# Side-chain replacements in a minibinder against an Hpt domain

The binder covers a largely helical surface on an Hpt domain-containing protein from Spirochaetota. Nonpolar and small residues form the centre of this surface, with an acidic rim on one side and a mixture of charged and aromatic side chains on the other. The binder, a 69-residue miniprotein, lays two helices across it.

Target sequence: MMTVNTAEALARLDDDREIYEELIEAFLQDSPADMNNLRTAVSALDMVKIAYHAHKIKGAALTLGAERLSNCAEILEKAARKEEAADYPALFRDMEAEYTTAAEELASFNRSR

Starting binder sequence: MSEEELRRALYRPILPLLIRELFSYLFYVSLPARDAIDDGDDDEVVKEIHFRAQRDYVPIIQRMRSLFQ

In silico complex, binder last:
């Protein structure tokens, strides 16, 4: 079962596949750097940067229909904003797993005409 | 090449960039999320701001695309 709800995401875009596919392409192009920046911020426990990069991925995931990724990003963002005592590496690993799954599903969507 | 064909050739490559820029603005903190985050923990407000902006961007993009056809 796919984790990305492409039908719901398309519906929010007026079923405009050209827009959706372009957004997927932009996400796949830009998100590896965002994930690397987030990884570095987590290693440094830089709460401002953790919140910033997690927020960015959350927004893209919401638009694309990647709800599980969005939820993981939200948890990490909120923990960082509140400066909670949390296992930030574990929260990032959960997010990274969902990112990998969502990115593969989105790439597959663009390959299937 | 007609004037219309030249205009289309110059502006059609801009549409993907416009799509990316408008949604990049939505994805980053510079439009809806900064104010909502400052208000605290209401995730439903953040989502509503996000999806409302998205709903507004779509017809803008569609209109721009029709101008290039």
């Amino acid at each position: 079962m796919m984790t990305v709800n492409t039908a719901e995401a398309l519906a929010r875009l007026d079923d405009d596949r050209e827009i959706y596919e372009e957004l997927i392409e932009a996400f796949l192009q830009d998100s590896p750097a965002d994930m690397n920046n987030l990884r570095t911020a987590v290693s440094a426990l830089d709460m401002v940067k953790i919140a910033y990069h997690a927020h960015k991925i959350k927004g893209a995931a919401l638009t694309l229909g990647a709800e599980r990724l969005s939820n993981c990003a939200e948890i990490l963002e909120k923990a960082a904003r509140k400066e909670e005592a949390a296992d930030y590496p574990a929260l990032f690993r959960d997010m990274e797993a969902e990112y990998t799954t969502a990115a593969e599903e989105l790439a597959s969507f663009n390959r299937s005409r | 090449m007609s004037e219309e064909e030249l205009r289309r050739a110059l502006y059609r490559p801009i549409l993907p960039l416009l799509i990316r820029e408008l949604f990049s603005y939505l994805f980053y903190v510079s439009l809806p999320a900064r104010d909502a985050i400052d208000d605290g923990d209401d995730d439903e407000v953040v989502k509503e701001i996000h999806f409302r902006a998205q709903r507004d961007y779509v017809p803008i993009i569609q209109r721009m695309r029709s101008l290039f056809q």

The target's central patch includes L13, I19, L23, G59, A60, L62 and T63. Its acidic rim carries D14, D16, E18, E22 and D30, and its other flank H55, K58, E74, E77, K78 and R81.

All structures and binding outcomes here are computational estimates, and none has been measured. Each mutant is made from, and compared with, the incumbent, meaning the best design so far. Replacements are always in the binder.

## 1. Q54->N and R65->N

With Q54->N and R65->N, predicted binding deteriorates sharply. In the binder's second helix, Q54 rests against target L13 and hydrogen-bonds to target T63, while R65 forms salt bridges with target D16 and E18. Asparagine is shorter than either and uncharged, so it may sustain neither interaction. The mutant cannot be placed reliably on the target, and the two effects cannot be separated.

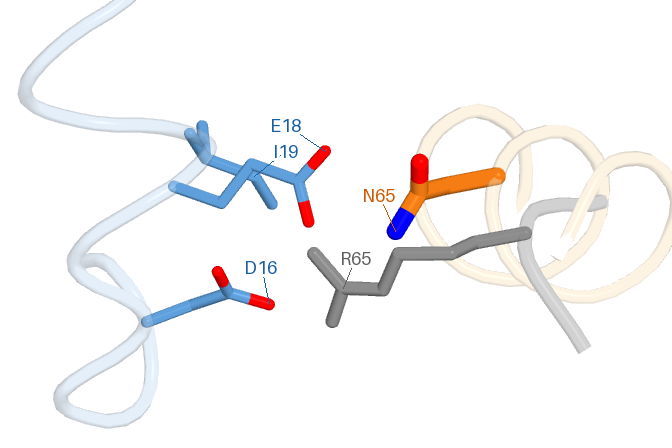
R65->N, overlaid on the earlier pose near target D16, E18 and I19, with the old side chain gray, the new one orange and target residues blue. Only one of the repeated predictions is pictured each time, with dashes for its possible hydrogen bonds; only those that persist from model to model count as bonds in the text.

## 2. Y28->E and F51->D

Consider Y28->E with F51->D: relative to the incumbent, predicted affinity is lowered. Binder Y28, in the first helix, lies against target Y52 and K56, and binder F51, in the second, against target R12 and L62. No dependable bound arrangement emerges. Exchanging two aromatic rings for carboxylates plausibly removes useful packing surface.

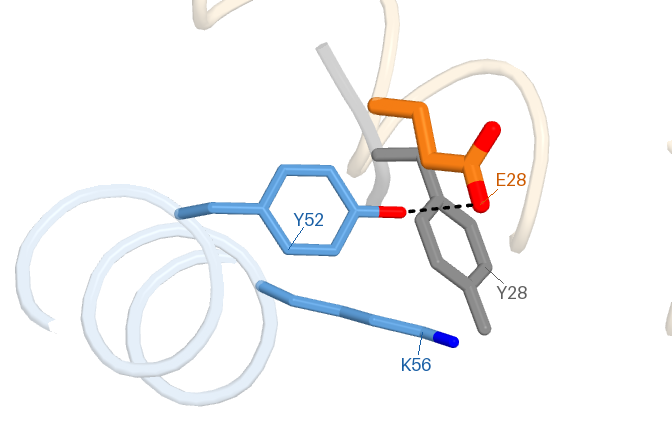
Y28->E beside target Y52 and K56.

## 3. D43->V

The computed change in binding for D43->V is an increase. In the second helix, binder D43 forms a salt bridge with target K78 but also sits near the like-charged target E74. Valine gives up the bridge and only grazes E74, which suggests that relief from repulsion outweighs the lost attraction. This mutant becomes the incumbent.

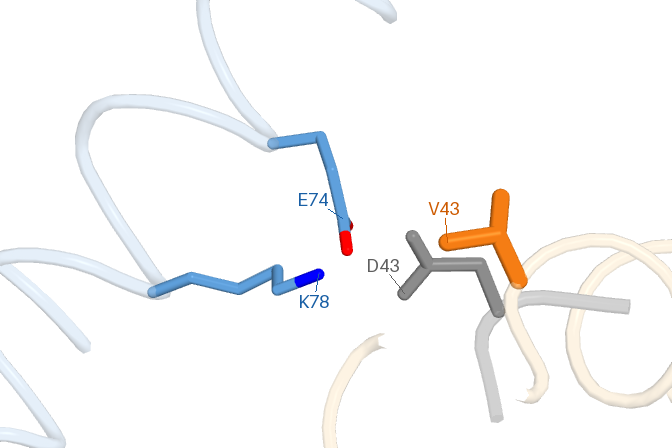
D43->V beside target E74 and K78.

## 4. R20->I

The R20->I replacement greatly reduces predicted affinity. From the first helix, binder R20 pairs with target E22, touches target A26 and hydrogen-bonds to target Q29. Isoleucine offers neither charge nor a side-chain hydrogen-bond donor, which may explain why no convincing complex is found.

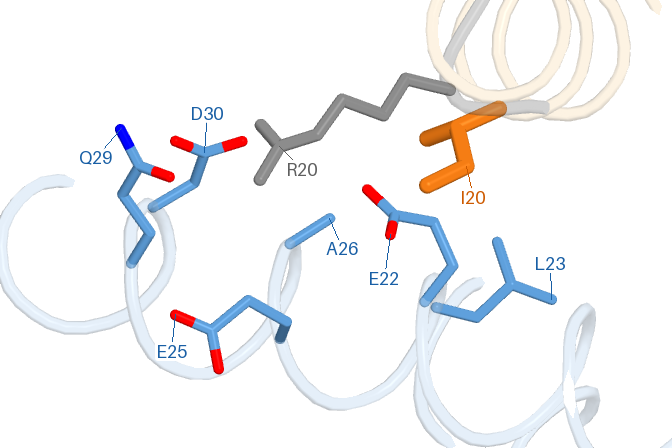
R20->I, overlaid on the earlier pose near target E22, A26, Q29 and D30.

## 5. F23->V

Following F23->V, the modelled complex is less stable. Binder F23 reaches from the first helix to target L13, I19, L23 and T63, whereas valine reaches only L23. Binder P16, F27 and Y28 also lose contacts, so an underfilled centre appears to loosen packing along the helix.

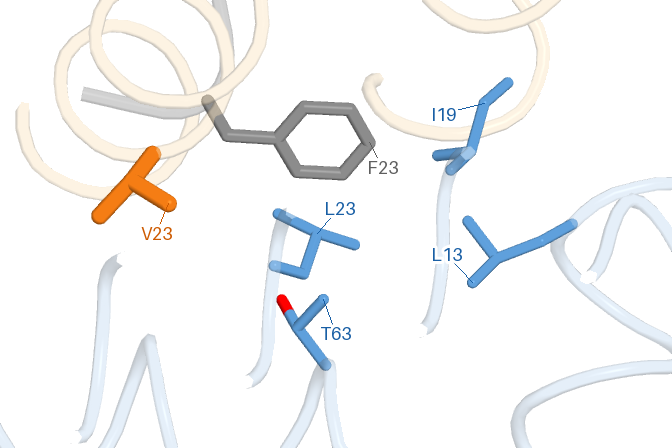
F23->V among target L13, I19, L23 and T63.

## 6. V58->Y

Computationally, the mutant carrying V58->Y binds far less favorably than the incumbent. Binder V58, in the second helix, nestles against target L13 and I19. With tyrosine the binding geometry becomes uncertain, probably because a space suited to valine cannot hold a large ring.

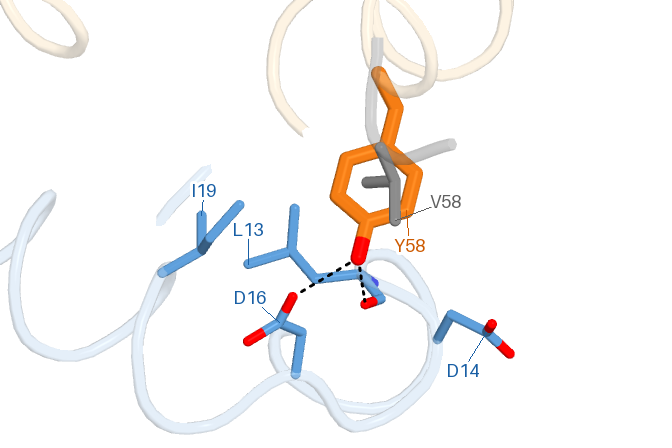
V58->Y beside target L13, D14, D16 and I19.

## 7. R20->L and D39->L

For R20->L with D39->L, the upshot is that predicted binding deteriorates. Leucine keeps none of binder R20's contacts with target E22, A26 and Q29, and loop position 39 has no lasting partner on the target before or after. Binder F23 and F27 lose some central packing, although binder D41 gains a salt bridge to target K82. The missing arginine is the likelier cause, given mutant 4, but it is not isolated here.

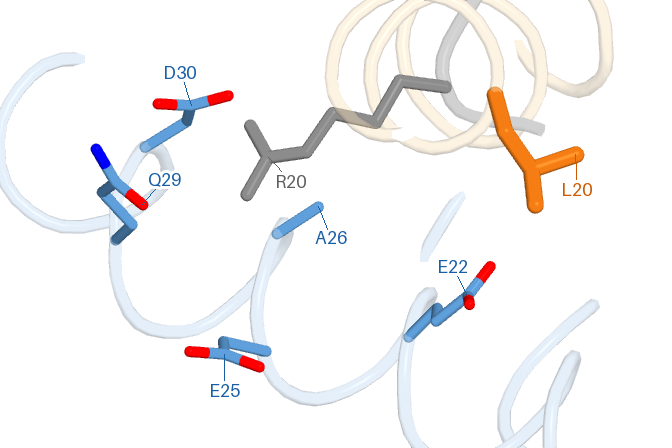
R20->L near target E22, A26, Q29 and D30.

## 8. L26->P

Consider L26->P, which lowers expected affinity relative to the incumbent. Binder L26 merely brushes target T63, so little direct contact is at stake. Proline, however, lacks a backbone hydrogen-bond donor and may distort the first helix. Consistent with this, binder F23 and F27 both lose target T63, and the latter exchanges target A60 for target H55.

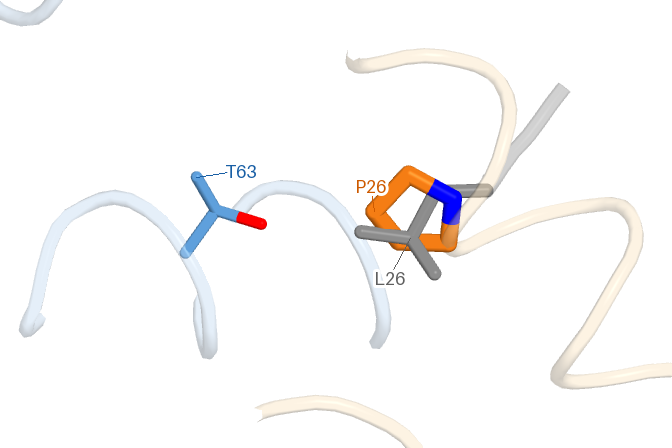
L26->P beside target T63.

## 9. F51->W

The computed change in binding for F51->W is essentially none. Tryptophan retains phenylalanine's contact with target R12 but loses target L62, while binder Q54 gains a hydrogen bond to the backbone of target R12. A different aromatic ring thus seems tolerable without being an advantage, and the incumbent keeps F51.

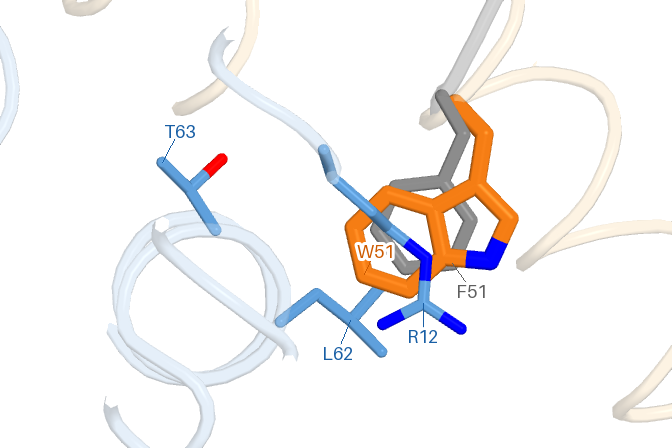
F51->W beside target R12, L62 and T63.

## 10. F23->Y and K47->R

Together, F23->Y and K47->R reduce predicted affinity. Binder Y23 keeps target L23 but leaves target L13, I19 and T63 for target A26 and F27, hydrogen-bonding to the latter's backbone. In the second helix, binder R47 still touches target L62 and gains a salt bridge to target E67, but approaches the positive target R12. Either the displaced ring or the repulsion could be responsible.

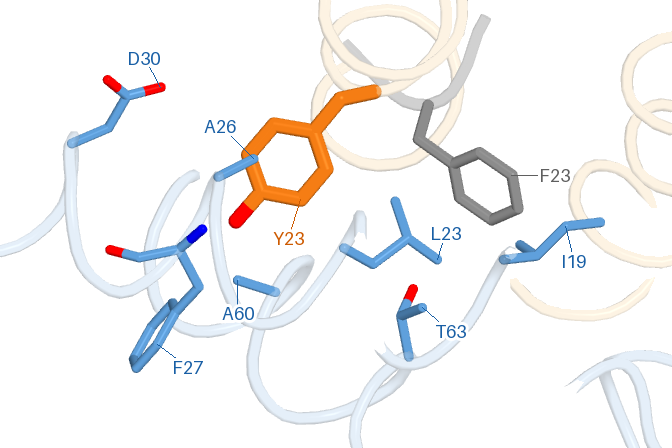
F23->Y among target I19, L23, A26, F27 and T63.

## 11. F23->N

Following F23->N, the complex is predicted to be less stable. Like valine, asparagine retains only target L23, and binder F27, Y28 and V58 lose contacts as well. Taken together, the variants at position 23 suggest that the central patch prefers a side chain both large and wholly nonpolar.

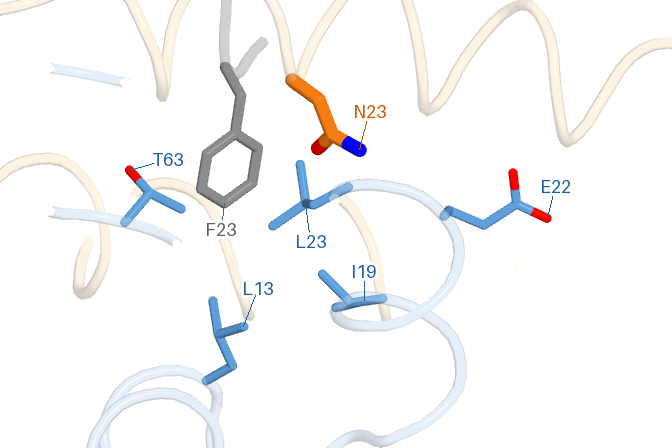
F23->N among target L13, I19, L23 and T63.

## 12. F51->D

In the calculations, the F51->D mutant compares very unfavorably with the incumbent and has no well-defined position on the target. Aspartate might seem a natural partner for target R12, but the ring's packing against that residue and target L62 apparently matters more. Why the loss is milder in mutant 2, which also carries F51->D, is unexplained.

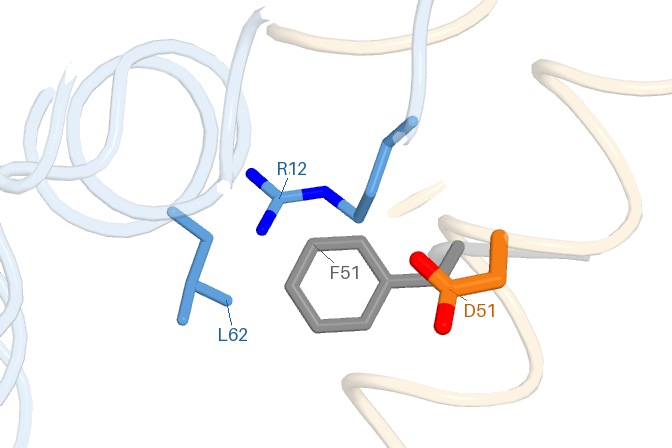
F51->D beside target R12 and L62.

## 13. V43->I

With V43->I, predicted binding deteriorates. Isoleucine presses more fully against target E74 than valine does, while binder V58 loses target I19. Extra bulk near one end of the second helix may shift its seating farther along, so closer local contact need not help.

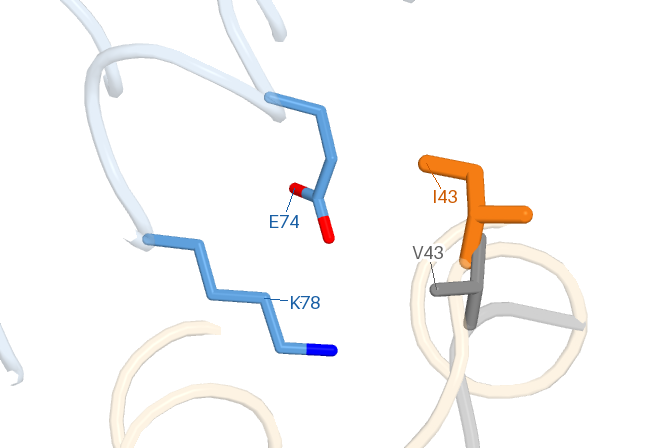
V43->I beside target E74 and K78.

## 14. I61->R and Q62->H

Consider I61->R with Q62->H: modelled affinity falls far below the incumbent's. Late in the second helix, binder I61 covers target I19, and binder Q62 hydrogen-bonds to D14 and D16 in a target loop. The mutant yields no trustworthy complex. Arginine may bring charge onto a nonpolar spot, and histidine may miss the loop's hydrogen bonds, but neither is tested alone.

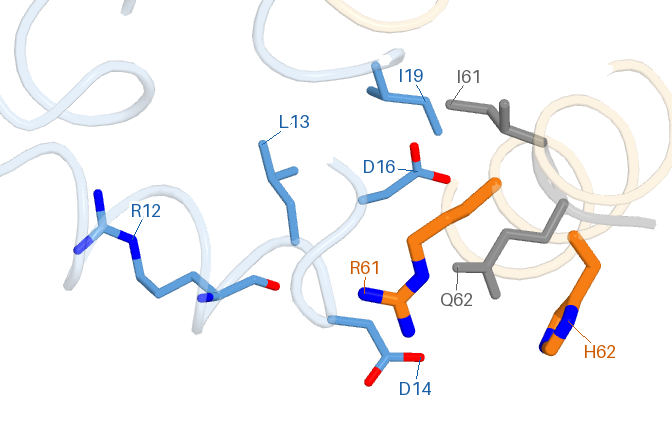
I61->R and Q62->H near target L13, D14, D16 and I19.

## 15. R65->T

The computed change in binding for R65->T is a large decrease, and the mutant's placement is unresolved. Threonine, short and neutral, cannot reproduce the salt bridges to target D16 and E18. This single replacement points to binder R65 as an anchor on the acidic rim, whose loss could suffice to explain mutant 1.

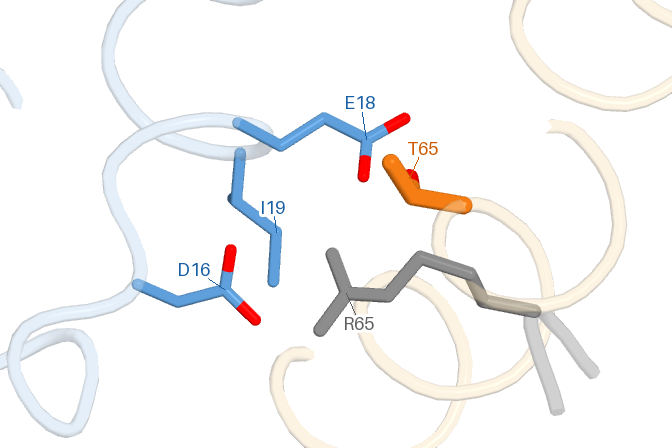
R65->T, overlaid on the earlier pose near target D16, E18 and I19.

## 16. Q54->L

The Q54->L replacement enhances predicted affinity. Leucine preserves glutamine's packing against target L13 and T63 while surrendering the hydrogen bond to T63. Nearby rings readjust, with binder F23 exchanging target L13 for target A26 and A60, and binder F27 leaving target G59 and A60 for target Y52. A nonpolar side chain probably suits this central position better than an amide. The mutant, carrying both V43 and L54, becomes the incumbent.

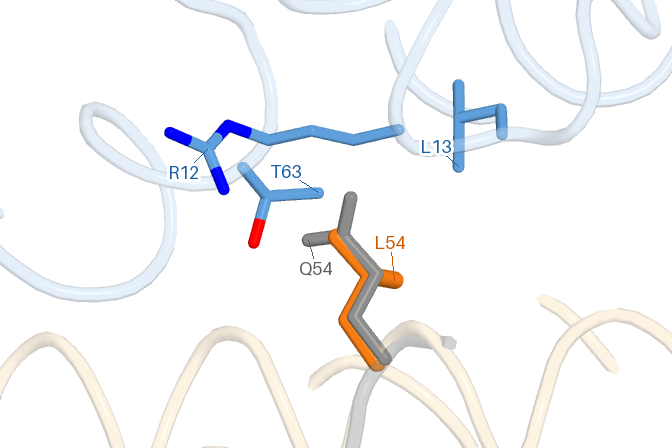
Q54->L beside target R12, L13 and T63.

## 17. I19->Y and F51->G

Following I19->Y and F51->G, the modelled complex is much less stable. Binder I19, in the first helix, touches target E22 and L23, whereas tyrosine keeps only E22. Glycine removes the packing against target R12 and L62 and may also weaken the second helix. Binder H50 loses its hydrogen bond to the backbone of target G59, and new salt bridges from binder K47 evidently do not compensate. Each replacement's share is unknown.

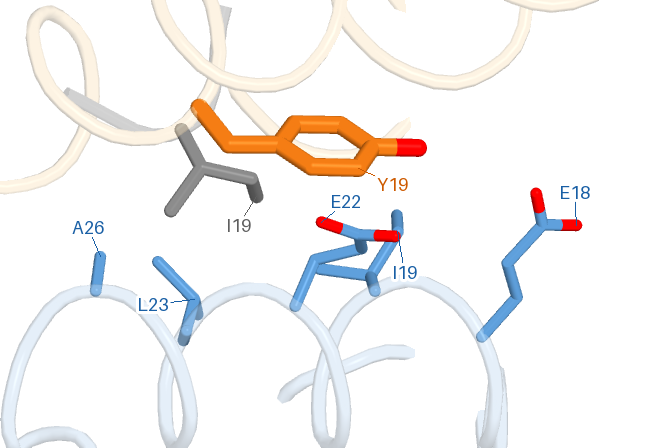
Binder I19->Y near target I19, E22 and L23.

## 18. L15->H and F51->E

Computationally, the mutant carrying L15->H and F51->E binds far less favorably than the incumbent. Binder L15, in the first helix, lies along target E18 and E22, and binder F51 against target R12 and L62. The new contacts cannot be assigned with confidence. The result agrees with those for aspartate at position 51, although the histidine may contribute.

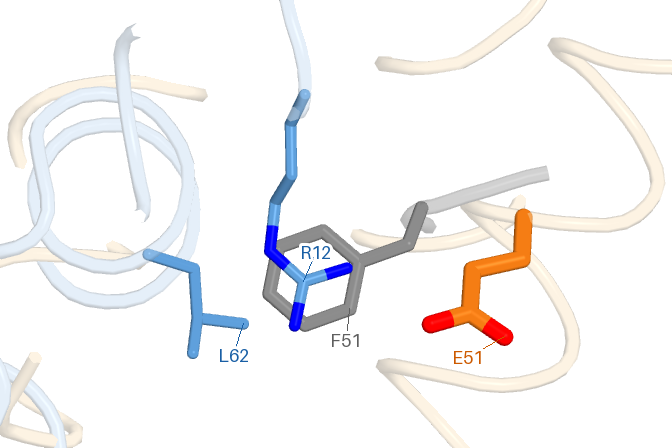
F51->E, overlaid on the earlier pose near target R12 and L62.

## 19. Y11->W and R34->E

With Y11->W and R34->E, predicted binding improves. Both lie in the first helix. Binder Y11 has no persistent contact with the target, whereas tryptophan hydrogen-bonds to target E18. Binder R34 pairs with target E77 but lies near the positive target R81. Glutamate instead pairs with target K58 and still rests against target H55 and R81, though it now has E77 as a like-charged neighbour. Either replacement or both may supply the gain, and both pass into the incumbent.

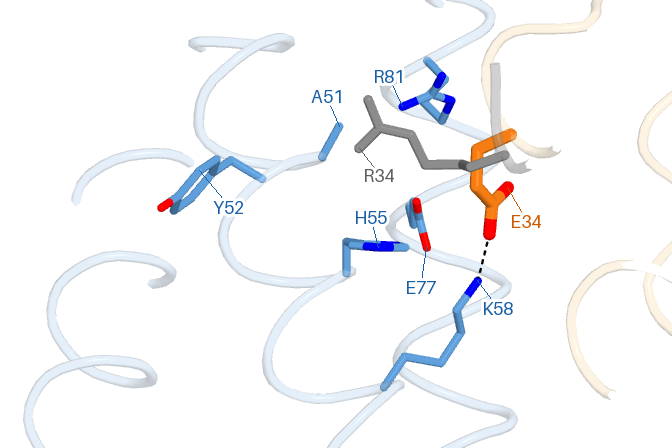
R34->E among target H55, K58, E77 and R81.

## What the target asks of a binder

The best design overall is mutant 19, which combines Y11->W, R34->E, D43->V and Q54->L and is predicted to bind far better than the starting design.

Final binder sequence: MSEEELRRALWRPILPLLIRELFSYLFYVSLPAEDAIDDGDDVEVVKEIHFRALRDYVPIIQRMRSLFQ

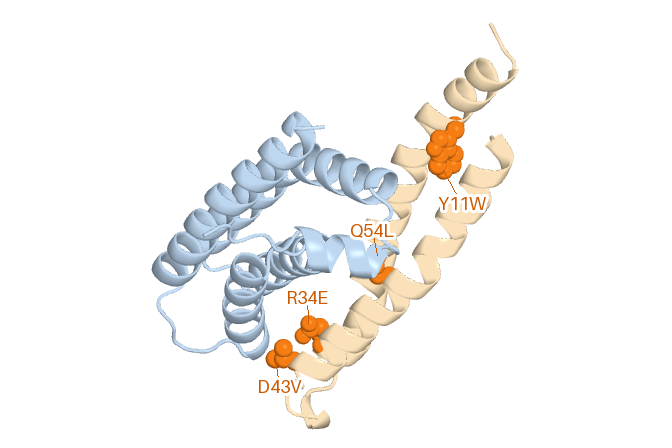
The final complex, with the target pale blue, the binder pale orange and side chains that differ from the start as orange spheres.

At the centre, the predictions favor nonpolar side chains of well-matched size. Binder position 23 does best with phenylalanine over target L23, position 54 with leucine against target L13 and T63, and position 58 with compact valine beside target L13. Position 51 favors an aromatic ring against target R12, with phenylalanine and tryptophan about equal.

Along the acidic rim, the predictions favor long, positive side chains: binder R65 pairs with target D16 and E18, and binder R20 with target E22 or, in the final design, D30. On the other flank, small, neutral valine at position 43 suits target E74. Binder W11 and E34 are supported only as a pair, as is keeping I61 and Q62. Binder H50 hydrogen-bonds to target G59 and T63 but is never varied.

In the binder, the predictions argue against removing either arginine, making position 51 acidic, shrinking or adding polarity to position 23, enlarging positions 43 and 58, and placing proline at position 26 within the first helix.